Mutating a nanobody against Legionella pneumophila RNA pyrophosphohydrolase

The target was RNA pyrophosphohydrolase from Legionella pneumophila.

Target sequence: MVIDRAGYRLNVGIILVNDSDRVFWGRRSGHDAWQFPQGGLAPGETAMQAMYRELHEEVGLDKGDVEILGSTRRWLKYRLPKQYLRHGSEPLVIGQKQKWYLLKLVTSEQKVRLDLSDSPEFDSWRWVDFHEPEQQVIFFKRQVYIQALKELEPLLKKERRTPYGLKRKRGNQRA

Starting nanobody, numbered sequentially along the chain: DVQLVESGGGLVQPGGSLRLSCAASESILSNYAMAWYRQGPGEQRELVAVIMLGDRTKYADSVKGRFTISRDNAKNMVYLLMSNLRPEDTAVYYCNRYRLDPWGQGTQVTVSS

Predicted structure:
């Protein structure tokens, strides 16, 4: 766990869209609470490395299953309410700061696996409208979600078709 | 808003080479996949090349093996190295973040014998 001097845990979030520009929305195991996939950076990890690790651990997808359309330019922060603080932790975590990645699924959604970890983050998932998570997520994450979705939404524009006789192929999607 | 300025176009003989440059006004390349597009005479704008976050590249079939997209994040520059140019490569070339419509002036490439 990497924590900055101000007590914010460094974290990544994943906004995964399908061909209809709907987003992956996961139900936390054992809770009636929904969120995007997210997780903290390990020491020495880049944000992109952490994102791919979380994608695999929480969603069961690999680098070749997605395209990275973009990421937020700055860390987006939220503070934990007092009742969520873990007193006695060293260092004390007062909130999270997050980089958000917009990923497009380029393989079958049937490849989604929630069961690759012994302690799955999610027990169910669905596609929802791109902005719906803003109204569903726990209140103290809401502004971060609004900011991330707003910044990344312009990247959802579909590719233009080529004229007759010139065809755009999808390039290699796997790394 | 980020400004993107294309340069490096010109008149070249078939078989020749050019390197196009795209200068970003801000440090954005670590956050976005970047693309080159082109629009030939009487044609719709088409995707030519993409460089993804993580540096995976994609190319239109018509340019694969002849064009190379690259970037220098420290200089905020995206490049398109064009080799073995053909008359059908004649177009205005544009750079933008991948999946965004370009709206700059572009840079003209003319391949003529």
């Amino acid at each position: 766990m990497v924590i900055d001097r101000a007590g914010y845990r460094l974290n990544v979030g994943i906004i995964l869209v399908n061909d209809s520009d709907r987003v992956f929305w996961g139900r936390r195991s054992g809770h009636d609470a929904w969120q995007f996939p997210q997780g903290g950076l390990a020491p020495g990890e880049t944000a992109m490395q952490a994102m791919y690790r979380e994608l695999h651990e929480e969603v069961g997808l690999d680098k070749g299953d997605v395209e990275i359309l973009g990421s937020t330019r700055r860390w987006l922060k939220y503070r934990l309410p007092k009742q969520y603080l873990r007193h006695g932790s060293e260092p004390l975590v007062i909130g999270q700061k997050q980089k958000w990645y917009l990923l497009k699924l380029v393989t079958s959604e049937q490849k989604v696996r929630l069961d690759l970890s012994d302690s799955p983050e999610f027990d169910s998932w669905r596609w929802v409208d791109f902005h719906e998570p803003e109204q569903q997520v726990i209140f103290f994450k809401r502004q971060v979600y609004i900011q991330a979705l707003k910044e990344l939404e312009p990247l959802l524009k579909k590719e233009r078709r080529t004229p007759y006789g010139l065809k755009r192929k999808r390039g290699n999607q796997r790394a | 808003d980020v400004q993107l300025v294309e340069s490096g176009g010109g008149l070249v003989q078939p078989g020749g080479s050019l390197r196009l440059s795209c200068a970003a006004s801000e440090s954005i390349l670590s956050n976005y996949a970047m693309a080159w597009y082109r629009q030939g005479p009487g044609e719709q704008r088409e995707l030519v090349a993409v460089i993804m976050l993580g540096d995976r590249t994609k190319y239109a079939d018509s340019v694969k093996g002849r064009f190379t997209i690259s970037r220098d994040n420290a200089k905020n520059m995206v490049y398109l190295l064009m080799s073995n140019l053909r008359p059908e490569d004649t177009a205005v070339y544009y750079c933008n973040r991948y999946r965004l419509d370009p709206w700059g002036q572009g840079t003209q490439v003319t391949v003529s014998s």

All structures and binding effects described here were predicted, and none were measured.

The first step, Y98→R in the nanobody's CDR3, gave weaker computed binding. It exchanged an aromatic ring for a positive charge, but neither version had a reliable pose on the target, so no contact could explain the drop.

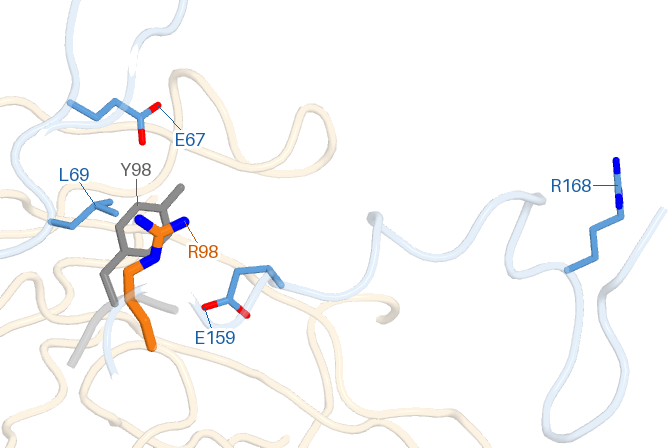
Y98→R near target E67, L69, E159 and R168, with the old side chain gray, the new one orange and target residues blue. In every panel, a dashed line is a polar contact in that particular model; the discussion ignores those that don't recur across predictions.

The L53→T variant, altered in CDR2, was predicted to bind less tightly than the parent sequence. Threonine is smaller and more polar than leucine, but with both poses uncertain, the cause remained unknown.

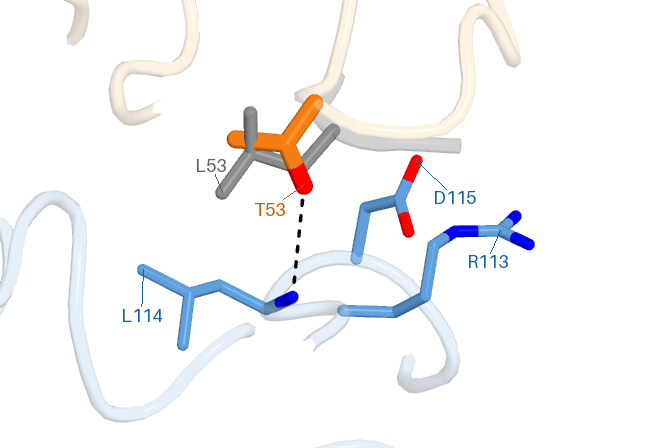
L53→T with target R113, L114 and D115.

S27→E in CDR1 appeared to improve predicted binding and was carried forward. A credible pose emerged, with the backbone of E27 hydrogen bonded to target R73. That bond does not require glutamate, though added negative charge near the arginine may have helped settle the loop.

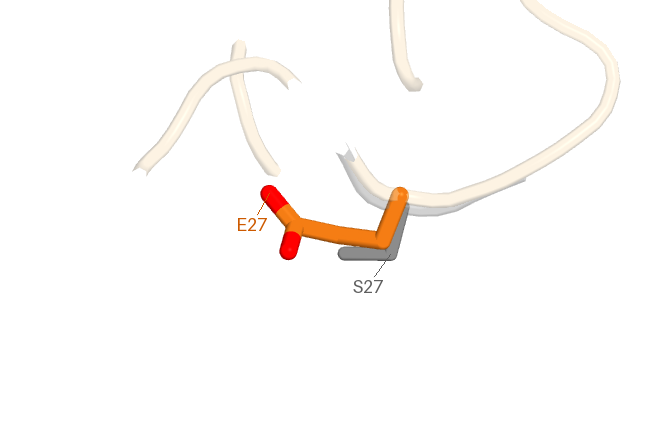
S27→E, with no target residue close enough to be drawn.

For E27→S + D55→G, the computation gave weaker binding. The pose became uncertain again, and with it the bond from E27 to target R73. D55 in CDR2 had made no stable contact. Undoing the previous gain was a plausible cause, but the glycine's effect could not be separated.

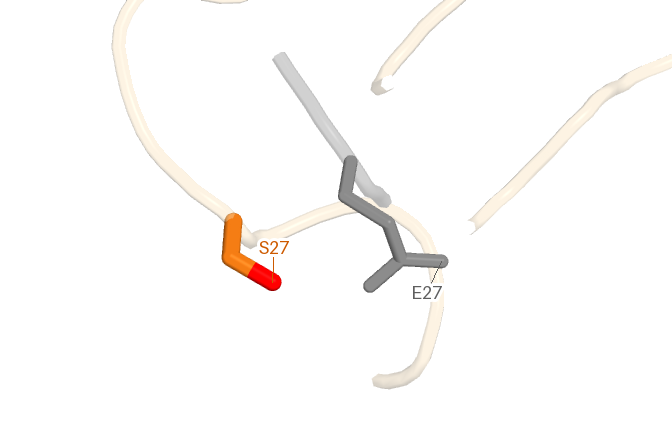
E27→S, with no target residue close enough to be drawn.

Tried on the new parent sequence, Y98→R was expected to bind far less tightly. The tyrosine had rested against target L69, whereas the arginine variant had no dependable pose. A flat ring probably suited that hydrophobic neighbor better than a flexible, charged chain.

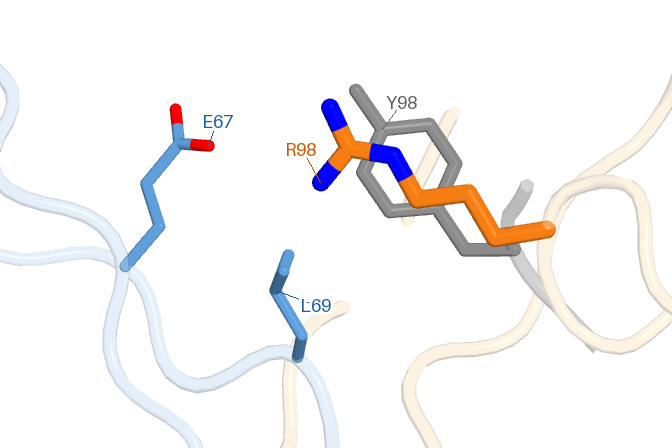
Y98→R with target E67 and L69.

R99→M in CDR3 appeared to impair modelled binding severely. The arginine had lain against target L69 and L155, close to the like charge of target K104. Methionine removed that possible repulsion and offered a hydrophobic chain, yet no clear pose remained. The old contacts did not explain so large a loss.

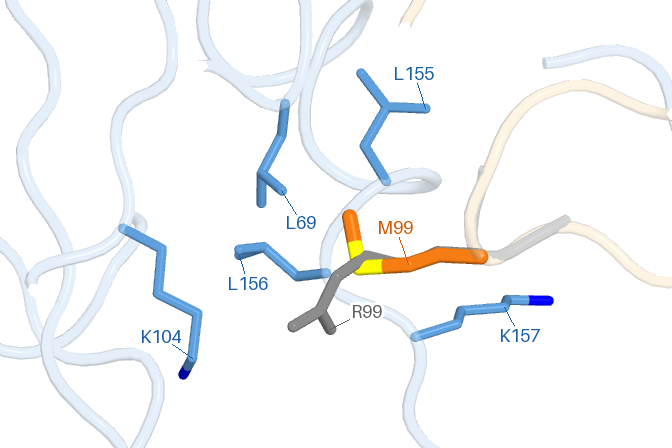
R99→M with target L69, K104, L155, L156 and K157.

Computed binding was weaker for N31→H in CDR1. The asparagine had paired its backbone with that of target S71, made further hydrogen bonds to S71 and the T72 backbone, and leaned on target R73. Histidine left the pose unresolved, perhaps because its ring could neither reproduce those bonds nor compensate for them.

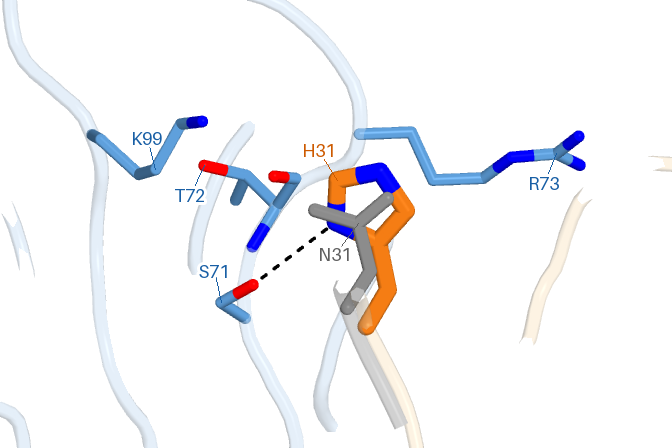
N31→H with target S71, T72, R73 and K99.

The E26→G variant was predicted to bind much less tightly than the parent sequence. This CDR1 glutamate had formed a salt bridge with target R73, and without it the nanobody had no convincing placement. Glycine removes the charge and loosens the backbone, and either could have contributed.

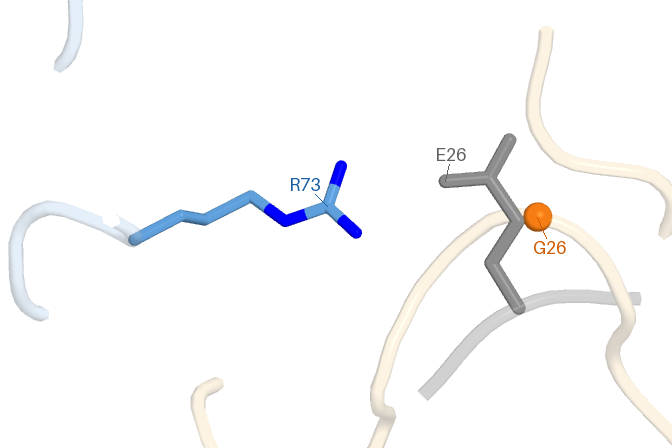
E26→G with target R73.

N31→Y appeared to have little effect on predicted binding, and N31 was retained. Tyrosine kept the backbone pairing with target S71 and the contact with R73, but gave up the other hydrogen bonds to S71 and T72. The pose shifted, and nanobody Y98 gained a hydrogen bond to target E159, which may have offset the loss. Asparagine's extra bonds thus seemed replaceable.

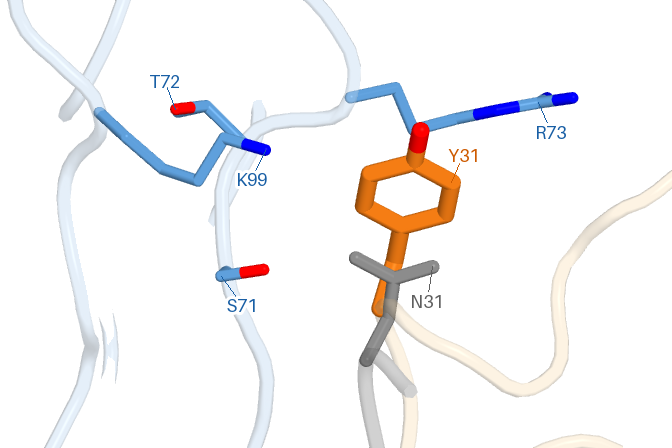
N31→Y with target S71, T72, R73 and K99.

For R56→K + R99→N, computed binding was much tighter, and both mutations entered the parent sequence. In CDR2, R56 had only grazed target G64 and V66, while K56 hydrogen bonded to the backbone of target K63. In CDR3, N99 bonded to the backbone of target L155 and lay against L156 and K157, with no positive charge left to oppose target K104.

The pose also moved, pairing the backbone of nanobody A33 with that of target L69. A short, neutral amide plausibly suited the lysine-flanked site around position 99, but neither mutation was tested alone, so the credit belonged to the pair.

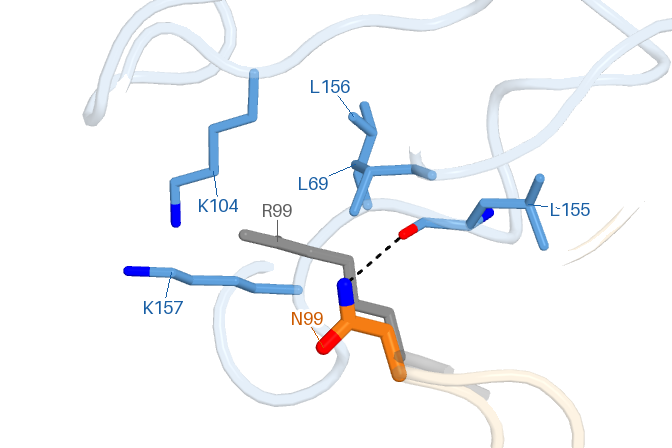
R99→N with target L69, K104, L155, L156 and K157.

The N31→R + K56→T variant was expected to bind far less tightly than the parent sequence. No trustworthy pose remained to support the bonds from N31 to target S71 and T72, or from K56 to target K63. Arginine beside target R73 may have been repelled, although the shorter threonine could also have been responsible.

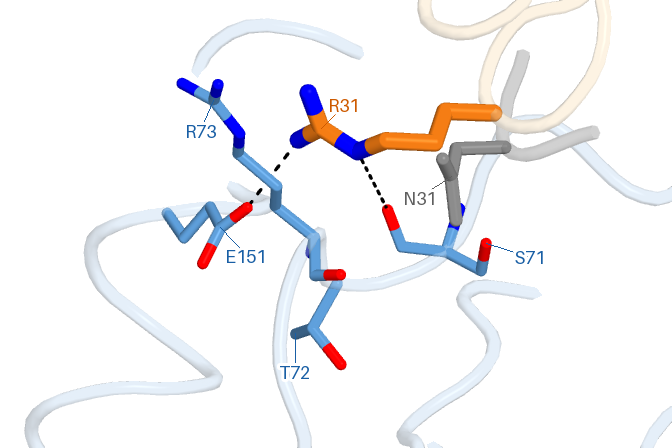
N31→R with target S71, T72, R73 and E151.

N99→T appeared to impair predicted binding greatly. Threonine preserved the hydrogen bond to the target L155 backbone and the contact with K157, but no longer touched L156. As the pose shifted, nanobody A33 lost its pairing with target L69, and nanobody K58 lost contact with target E67. Being small and polar was apparently not enough, and threonine's branched shape may have seated the loop differently.

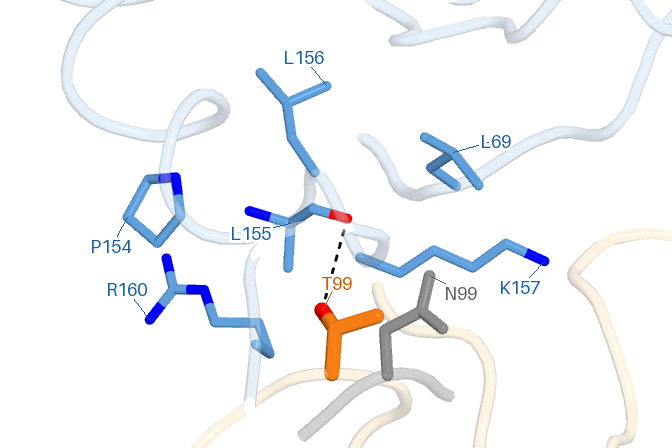
N99→T with target L69, P154, L155, L156, K157 and R160.

The computation gave much weaker binding for L53→F + G54→N in CDR2. L53 had nestled against target I68 and G70, and G54 had just brushed target M48. With both enlarged, the pose was no longer well defined. Crowding or the loss of glycine's backbone freedom could account for this, but neither mutation could be singled out.

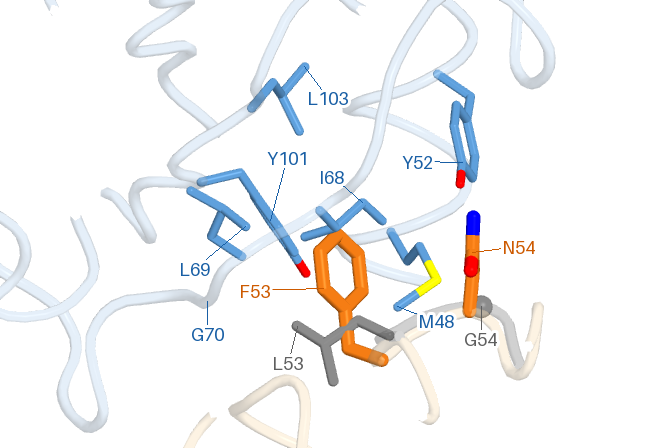
L53→F + G54→N with target M48, Y52, I68, L69 and G70.

The D101→G variant, altered in CDR3, was predicted to bind less tightly than the parent sequence. Neither residue touched the target consistently. Even so, the pose shifted, separating nanobody A33 and Y98 from target L69, and nanobody K58 from target E67. The aspartate may have helped hold the loop in shape.

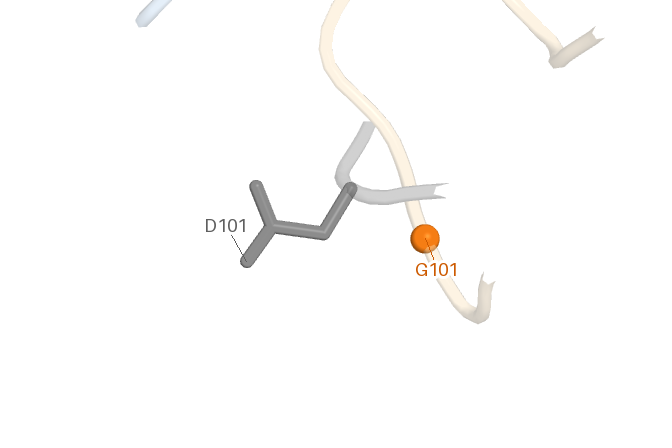
D101→G, with no target residue close enough to be drawn.

M52→F in CDR2 appeared to improve modelled binding substantially and was kept. Methionine had packed against target E67 alone, whereas phenylalanine reached both E67 and L69. Next to it, nanobody L53 gained a backbone hydrogen bond with the backbone of target I68, although nanobody K58 no longer packed against E67. The broad, rigid ring probably covered the leucine and helped align CDR2 with this target strand.

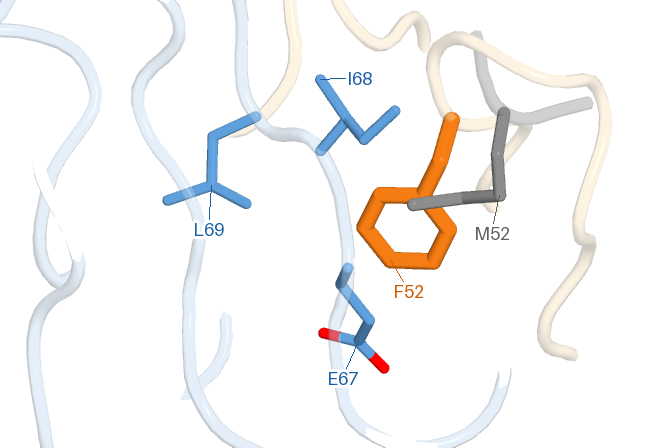
M52→F with target E67, I68 and L69.

Computed binding was far weaker for Y32→S in CDR1. Tyrosine had spanned target R73 and L155, while serine made only glancing contact with target L69 and G70. In the shifted pose, nanobody E26 lost its salt bridge to R73, E27 its backbone bond to R73, and N31 its bond to target T72. E27 packed against R73 and formed a salt bridge instead, but this did not compensate. The ring seemed to brace the surrounding contacts.

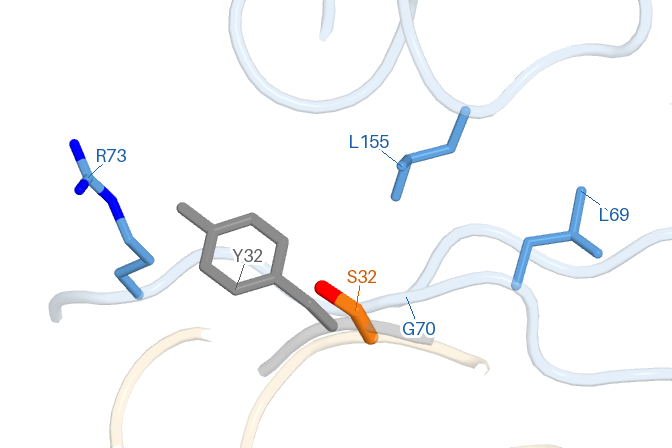
Y32→S with target L69, G70, R73 and L155.

The A33→W variant was expected to bind much less tightly than the parent sequence. This CDR1 alanine had both touched target L69 and paired with its backbone, and tryptophan left no reliable pose. Where two backbones approach so closely, there was probably no room for a large indole ring.

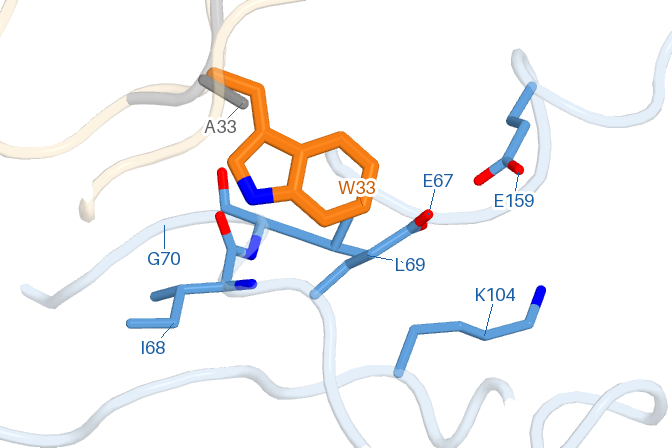
A33→W with target E67, I68, L69, G70, K104 and E159.

The best design overall carried S27→E + M52→F + R56→K + R99→N. It was predicted to bind far better than the starting nanobody, with a confidently modelled interface.

Final sequence: DVQLVESGGGLVQPGGSLRLSCAASEEILSNYAMAWYRQGPGEQRELVAVIFLGDKTKYADSVKGRFTISRDNAKNMVYLLMSNLRPEDTAVYYCNRYNLDPWGQGTQVTVSS

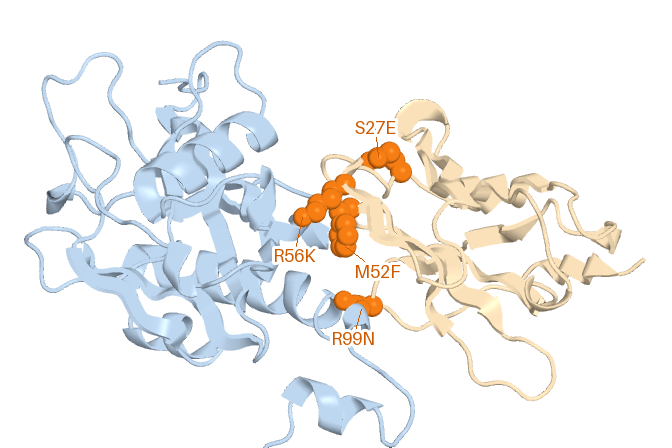
The final complex, with the target pale blue, the nanobody pale orange and the side chains that differ from the start as orange spheres.

Overall, the predictions favored a binder that followed the target strand from E67 to S71, with nanobody L53, A33 and N31 pairing backbone to backbone with target I68, L69 and S71. They favored a small side chain at nanobody position 33, leucine at 53, and aromatic rings at 52 and 98 to cover target L69. In the final model, nanobody Y98 also hydrogen bonded to target E159, and nanobody K58 formed a salt bridge with target E67.

Around target R73, the preferred nanobody residues were acidic at 26 and 27, aromatic at 32, and asparagine at 31, where tyrosine did about as well. Beside target L155 and K157, they favored asparagine at nanobody position 99, which had arrived together with K56, a residue absent from the final contacts. The changes to avoid in the nanobody were bulk at 33 or jointly at 53 and 54, loss of the rings at 32 or 98, histidine at 31, methionine or threonine at 99, and glycine at 26 or even at 101, which had no lasting contact with the target.